The starting design is a 118-residue nanobody directed at a nuclear transport factor 2 family protein from an unclassified Streptomyces. All structures and binding effects described here are computed by a model, not measured.

Target sequence: MTPTSEPAREAEPLHIAKKYVSCYNDQNYDELTAILHPRSFRFSHHNRGVYAESAAEFVELLRRMGAEVFPDRRFTAIRSAHVFDDVVLLDTRWSGRPIVTVPGRFEAGTELVMYIKSLIVVDDGVISEIRDHN

Starting nanobody sequence: QVQLVESGGGLVQAGGSLRLSCAASGSIFRRADMGWYRQAPGKQRDFLAVITPSGSTEYADSVKGRFTISRDNAKNTAYLQMNSLKVEDTAVYYCAAIILVKGALIYWGQGTQVTVSS

The two are predicted to dock like this:
């Protein structure tokens, strides 16, 4: 092993996608911001459109969701990951126990589980797009 | 920061109609599911109707055929048309904006009173 080698490389996009998952789970918003494109990041949901047009907007939505609705939310598993060039397709299990009830959607104290497929685009070593399907 | 303001509540005779409005401030409206809920004294808040950004709707069984949810994206406003009102429809009606971001983020209005008299 050479002491001066570059960091080990699983496919760089996969490493960054896993870092996104860990930052999300740890609610580490400073590190999350550092891996999002500073000028062109966007977040969308398939069939619903763009939810955030900047890293700051996305991080704020996540912060509020964690503070106000799902304090313990996390990705509990990466069920599969596929890498093609600069694109990562993650299939994840997500769960959270809400602290409020929204009738017809979820009840306070009752675990909500979702399976989320995310398309994650990496550009210049940071995430430029996340598109969710669930 | 997002505010939702309901209007159109009031007193109405049974069999009558009311149209509730929910005006949203900020840019959130285009991205949100918009919903209507109601809460009678001493009861839980009940789901009534929801409409997605693209216009797909879902209704609670108790109001199907009598209530219609709609939205006007140019005006950042959602509506609930309530027909054939009954005394049991008396409640405070709440507008909700629901953002689906790896879970949900919910914005609530302050509520508007609807009273249906016999």
């Amino acid at each position: 092993m050479t002491p001066t080698s570059e960091p080990a490389r699983e496919a760089e996009p996969l490493h960054i996608a896993k870092k996104y998952v860990s930052c999300y789970n740890d609610q580490n918003y400073d590190e999350l911001t550092a891996i999002l494109h500073p000028r062109s990041f966007r977040f969308s949901h398939h069939n619903r459109g763009v939810y955030a047009e900047s890293a700051a907007e996305f991080v704020e939505l996540l912060r509020r969701m964690g503070a106000e609705v799902f304090p313990d939310r996390r990705f509990t598993a990466i069920r599969s990951a596929h890498v093609f060039d600069d694109v990562v397709l993650l299939d994840t299990r997500w769960s959270g126990r809400p602290i409020v009830t929204v009738p017809g959607r979820f009840e306070a104290g009752t675990e909500l589980v979702m399976y989320i497929k995310s398309l994650i685009v990496v550009d210049d070593g940071v995430i430029s797009e996340i598109r969710d399907h669930n | 920061q997002v505010q939702l303001v309901e209007s159109g509540g009031g007193l109405v005779q049974a069999g009558g109609s009311l149209r509730l409005s929910c005006a949203a401030s900020g840019s959130i409206f285009r991205r949100a599911d918009m919903g209507w809920y109601r809460q009678a004294p001493g009861k839980q808040r009940d789901f009534l109707a929801v409409i997605t950004p693209s216009g797909s709707t879902e209704y609670a069984d108790s109001v199907k055929g009598r209530f219609t949810i709609s939205r006007d994206n140019a005006k950042n406003t959602a509506y609930l048309q309530m027909n054939s009102l009954k005394v049991e429809d008396t409640a405070v009606y709440y507008c909700a904006a629901i953002i689906l971001v790896k879970g949900a983020l919910i914005y609530w209005g302050q509520g508007t009173q609807v009273t249906v008299s016999s």

Numbering is sequential along each chain and follows no antibody scheme. CDR3 supplies most of the interface. Its V101 rests against target F43 and L61, while K102 reaches in among target Y20, Y24, F75 and W94 and forms a salt bridge with target D132. In CDR1, R31 pairs with target E57, and D33 with target R48 and R105. Framework residues Y37 and F47 meet the target loop carrying V102 and P103. Each step modifies the baseline, the best design up to that point.

## Step 1: position 58

Replacing E with I at position 58, in CDR2, is predicted to strengthen binding. The glutamate has no stable partner, whereas the isoleucine lies against target P103, whose nonpolar ring probably suits a hydrocarbon side chain. The pose also shifts: binder Y37 gains a hydrogen bond to the backbone of target T101, and binder D33 loses its salt bridge to target R48. I58 enters the baseline.

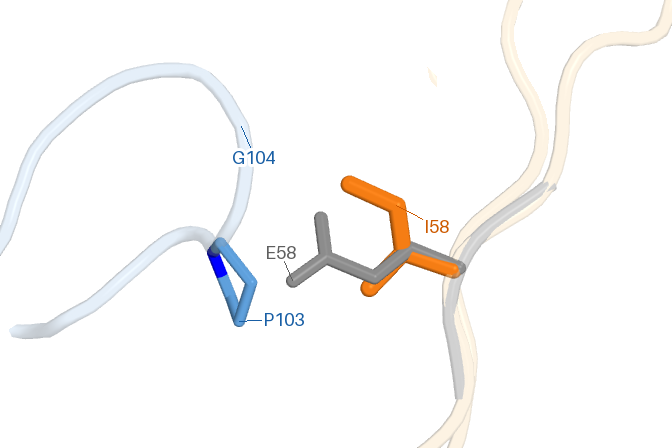
E to I at position 58 near target P103 and G104, with the old binder laid onto the new pose, the old side chain in gray, the new in orange and target residues in blue. Each close-up shows one of several predicted models, with close polar atoms joined by dashes; the discussion ignores those that don't recur across predictions.

## Step 2: position 104

With A to G at position 104, in CDR3, computed binding goes up. The alanine touches target F106, while the glycine only grazes target M65, V69 and F70. Nearby, binder V101 gains contact with target H45, and binder K102 with target L62. Removing the methyl group may give the loop room or flexibility to settle differently. G104 is carried forward.

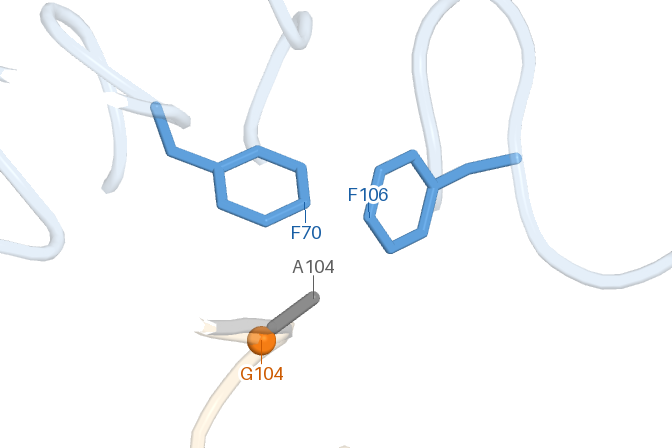
A to G at position 104, with target F70 and F106.

## Step 3: position 105

The CDR3 replacement L to M at position 105 is predicted to diminish binding. Methionine keeps leucine's contacts with the target helix at R64 and M65 and adds L61, but binder I106 loses its backbone hydrogen bond to target R64. The branched leucine may seat the loop better than a more flexible chain does. The baseline keeps L105.

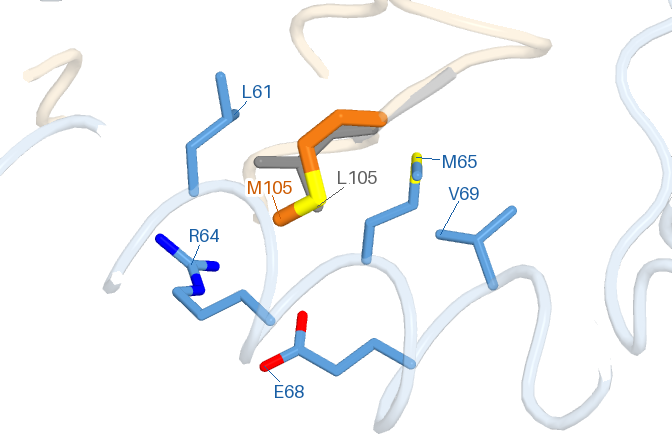
L to M at position 105, with target L61, R64 and M65.

## Step 4: positions 99 and 100

Together, I to L at position 99 and L to R at position 100 are expected to hurt binding. In CDR3, residue 99 still touches target Y51, and residue 100 retains its backbone hydrogen bond to target R48. The new arginine, however, brings positive charge close to target R48 and R105. Repulsion is plausible, though this step cannot separate the two replacements. Neither is kept.

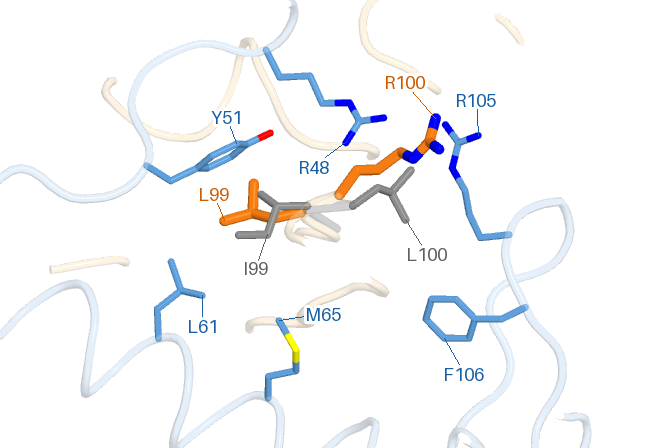
I to L at position 99 and L to R at position 100, with target R48, Y51 and R105.

## Step 5: position 99

On its own, I to L at position 99 is predicted to weaken binding. Both isomers touch target Y51, but other CDR3 contacts lapse, including binder V101 with target H45 and binder I106 with target V102. Isoleucine's branching near the backbone may help shape the loop, and I99 stays. The loss in step 4 therefore cannot be assigned to the arginine alone.

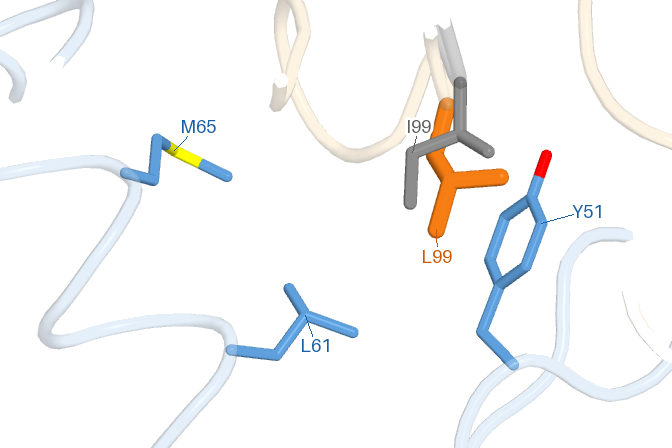
I to L at position 99, with target Y51, L61 and M65.

## Step 6: positions 103 and 106

Computed binding goes down sharply with G to F at position 103 and I to N at position 106, both in CDR3. The model cannot place this variant reliably, so its contacts are unknown. In the baseline, G103 skims target F70, W94 and M114, where a ring might not fit, and I106 meets target V100 and V102, nonpolar partners less suited to an amide. Either replacement could be responsible, and both are dropped.

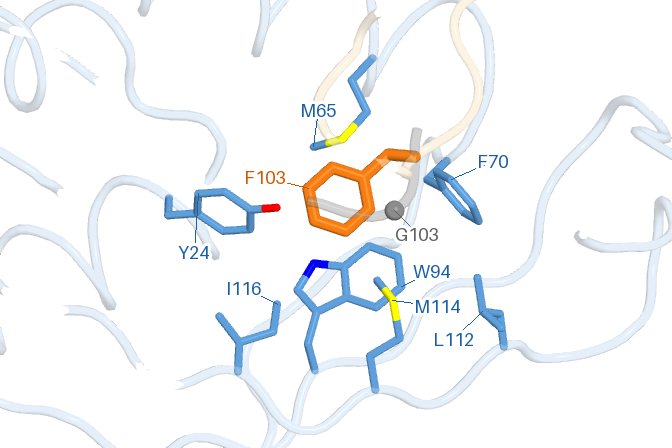
G to F at position 103, with target F70, W94, L112 and M114.

## Step 7: positions 58 and 105

Combining I to F at position 58 with L to R at position 105 is predicted to be very harmful. Again, no trustworthy pose emerges. Phenylalanine might crowd the spot where I58 meets target P103, and arginine would put positive charge where L105 lies against target R64 and M65. Both explanations are conjecture. The baseline is unchanged.

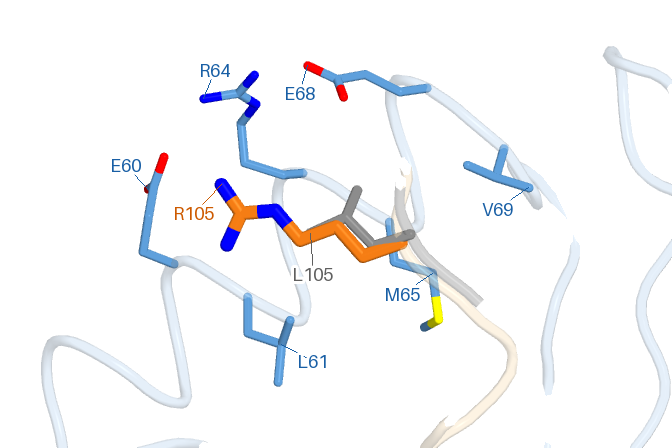
L to R at position 105, with target R64, M65 and E68.

## Step 8: position 105

Replacing L with G at position 105 is expected to hurt. Leucine's contact with target R64 and M65 gives way to a faint brush with M65 and V69. As with methionine, the backbone hydrogen bond from binder I106 to target R64 disappears. Both results suggest that leucine's size and shape hold this part of CDR3 against the helix, and L105 remains.

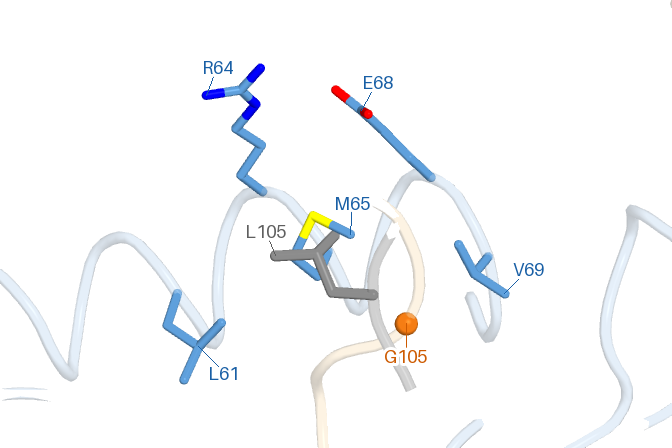
L to G at position 105, with target R64, M65 and V69.

## Step 9: positions 101 and 102

The paired CDR3 replacements V to F at position 101 and K to H at position 102 are predicted to boost binding. Valine touches target F43, H45 and Y51, whereas phenylalanine fills a broad hydrophobic pocket lined by target F43, V50, F58, L61, L62 and M65.

Histidine gives up lysine's salt bridge to target D132 and hydrogen bond to target Y20. Instead it hydrogen-bonds to target Y24 and D132, nestles against W94 and I116, and makes a backbone hydrogen bond to R48. Two rings probably fill this cavity more completely, although their separate shares are unknown. Both join the baseline, despite the loss of binder I106's hydrogen bond to target R64.

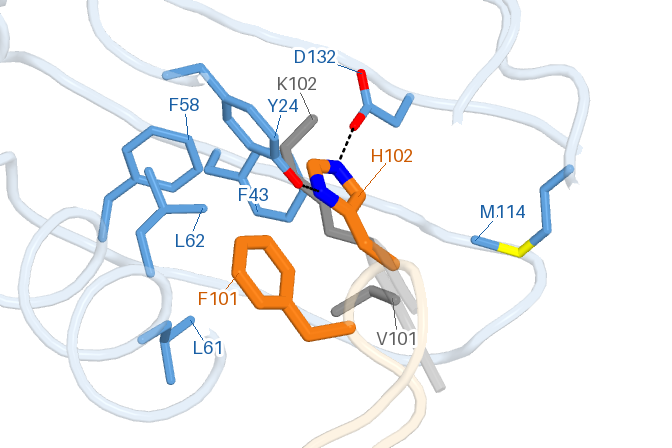
V to F at position 101 and K to H at position 102, with target Y24, F43, F58, L62 and D132.

## Step 10: position 98

With I to Y at position 98, early in CDR3, computed binding goes down. Tyrosine keeps the contact with target V102 and extends to target R105 and F106, and binder I106 regains its hydrogen bond to target R64. These added contacts do not explain the decline. I98 is retained.

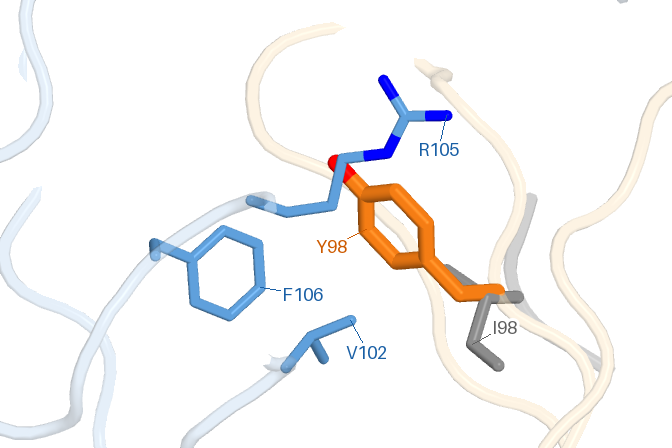
I to Y at position 98, with target V102, R105 and F106.

## Step 11: positions 100 and 104

The combination of L to F at position 100 and G to S at position 104 is predicted to diminish binding. Phenylalanine still lies against target R48 and R105, and serine adds a hydrogen bond to target R105 and contact with F106. However, binder residues 100 and 102 both lose their backbone hydrogen bonds to target R48. Extra bulk at either site may displace the loop, so the cause stays open. Neither replacement is adopted.

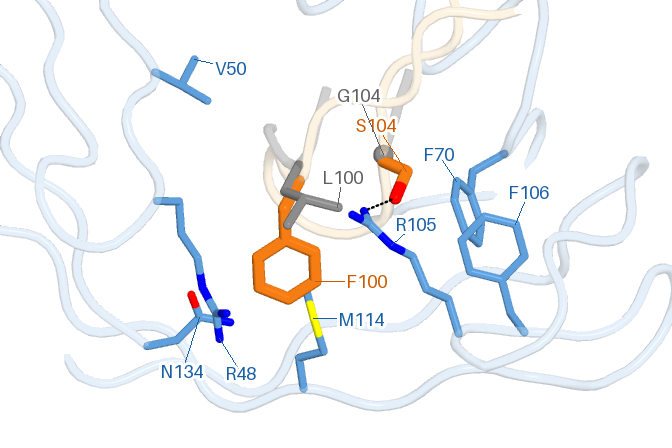
L to F at position 100 and G to S at position 104, with target R48, R105 and F106.

## Step 12: positions 98 and 107

Replacing I with L at position 98 and Y with P at position 107 is predicted to weaken binding greatly. Leucine preserves the contact with target V102, but proline all but loses the tyrosine's contact with target R64. Proline also restricts the backbone and lacks an amide hydrogen, which could distort the base of CDR3. Its effect is not isolated, and both replacements are discarded.

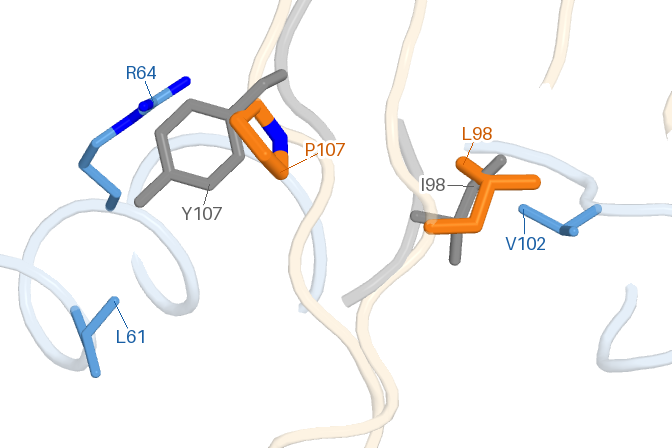
I to L at position 98 and Y to P at position 107, with target R64 and V102.

## Step 13: position 101

The replacement F to E at position 101 is expected to hurt badly. Glutamate keeps contact with target F43 but leaves the rest of the hydrophobic pocket, lying by target Y51 and the like-charged D132. Binder L100 and H102 also lose their backbone hydrogen bonds to target R48. Lost nonpolar contact and the cost of burying a charge probably both contribute. F101 stays.

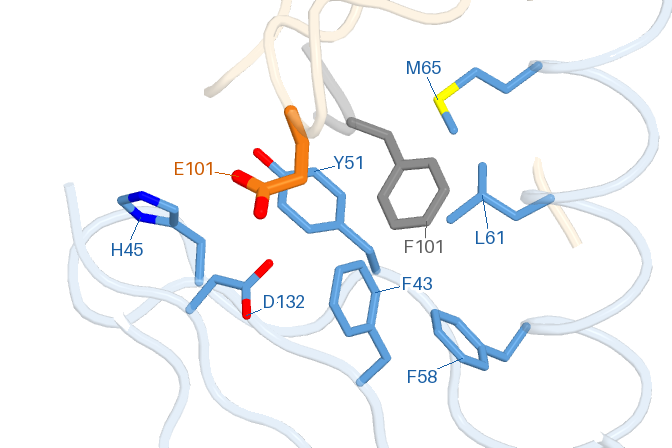
F to E at position 101, with target F43, Y51 and D132.

## Step 14: position 102

Replacing H with F at position 102 is predicted to be harmless, leaving binding about the same. Phenylalanine forfeits the hydrogen bonds to target Y24 and D132, keeps the backbone bond to R48, and adds contact with target F43, L62 and F75. Wider nonpolar contact appears to offset the lost polar bonds. With no clear gain, the baseline keeps H102.

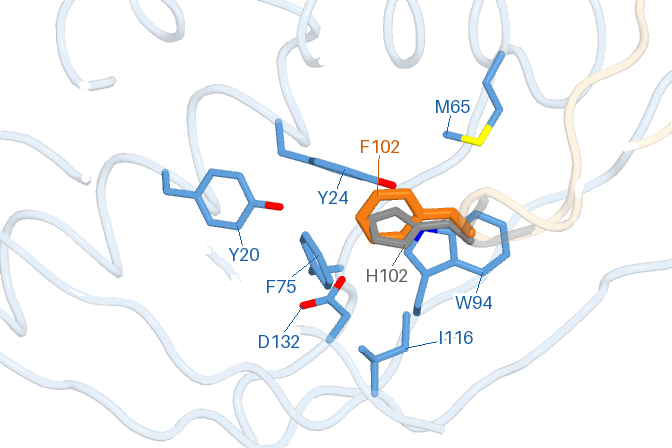
H to F at position 102, with target Y24, F75, W94 and D132.

## Step 15: position 31

Computed binding hardly moves with R to N at position 31, in CDR1. Both residues touch target G49 and hydrogen-bond to its backbone. A shorter, neutral side chain can apparently do this job, so the positive charge seems dispensable here. R31 remains in the baseline.

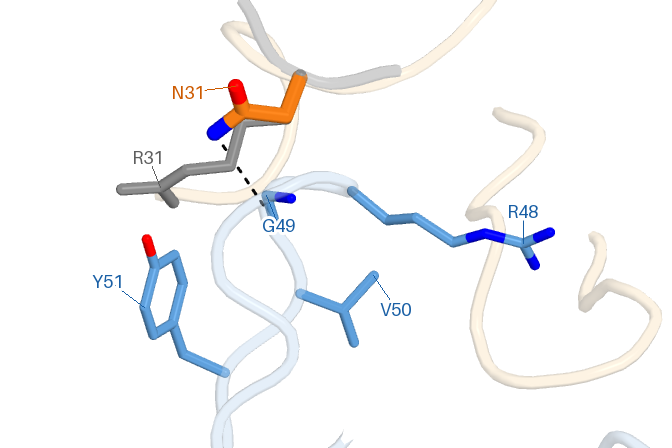
R to N at position 31, with target R48, G49 and V50.

## Step 16: positions 33 and 100

Together, D to Y at position 33, in CDR1, and L to M at position 100, in CDR3, are predicted to be harmful. Tyrosine touches target R105 but cannot reproduce the aspartate's salt bridge. Methionine keeps the backbone hydrogen bond to target R48 while losing leucine's close fit against that residue. Either loss could matter, and neither replacement is carried forward.

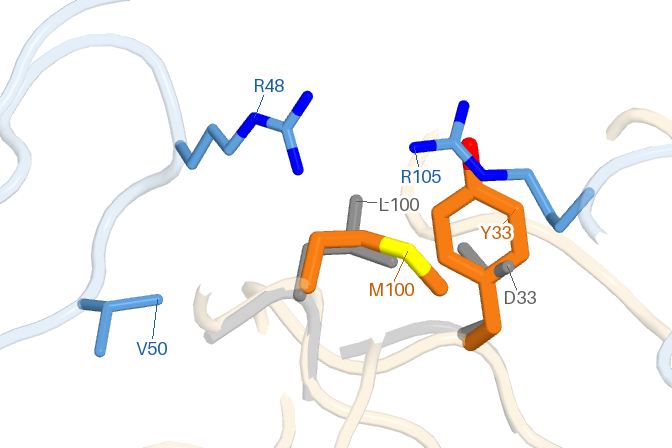
D to Y at position 33 and L to M at position 100, with target R48 and R105.

## Step 17: position 101

With F to K at position 101, computed binding goes down steeply. Lysine finds no lasting partner in place of phenylalanine's pocket contacts. Binder L100 loses its hold on target R48, and binder H102 its hydrogen bond to target Y24. Since glutamate also fares poorly, the pocket seems to disfavor charge of either sign. F101 is kept.

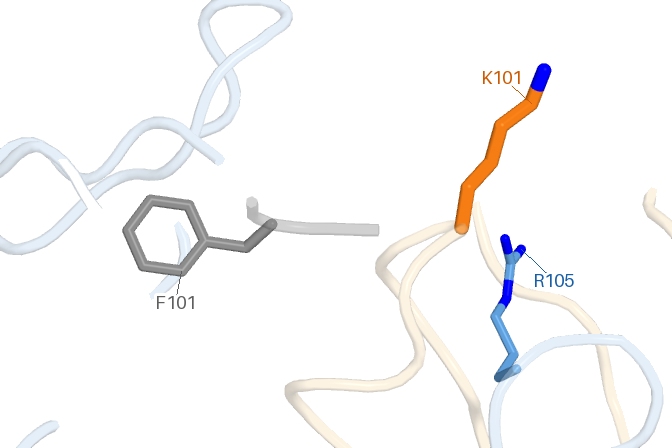
F to K at position 101, with the old binder laid onto the new pose and target R105 drawn.

## The resulting design

The best design is the baseline set in step 9. It carries E to I at position 58, V to F at position 101, K to H at position 102 and A to G at position 104. Its modelled interface is confident, and it is predicted to bind far more strongly than the starting design.

Final nanobody sequence: QVQLVESGGGLVQAGGSLRLSCAASGSIFRRADMGWYRQAPGKQRDFLAVITPSGSTIYADSVKGRFTISRDNAKNTAYLQMNSLKVEDTAVYYCAAIILFHGGLIYWGQGTQVTVSS

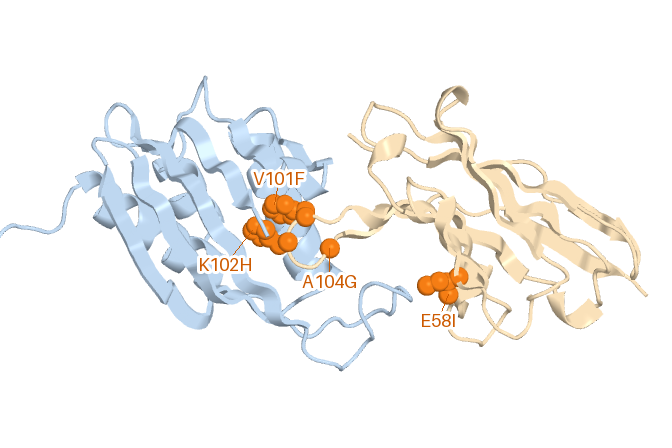
The whole final complex, with the target in pale blue, the binder in pale orange and side chains that differ from the start as orange spheres.

## What this target wants

The predictions favor a CDR3 that fills the target's cavity with two neighboring rings. Binder position 101 suits a large hydrophobic side chain among target F43, F58, L61, L62 and M65. Position 102, beside target Y24 and W94, accepts histidine or phenylalanine about equally.

Around this core, they favor glycine at binder position 104, leucine at 105 against the target helix, and isoleucine at 98 and 99. Outside CDR3, isoleucine at 58 suits target P103, and position 31 can hydrogen-bond to target G49 through arginine or asparagine. Binder D33, L100, G103, I106 and Y107 are reasonable to keep, although each is altered only in paired replacements.

Above all, the predictions argue against charge at binder position 101. Less firmly, they caution against bulk at 103, proline at 107 and arginines facing target R48, R64 or R105. Added contacts alone are a poor guide, as methionine at binder position 105 and tyrosine at 98 both touch more of the target yet lower computed binding.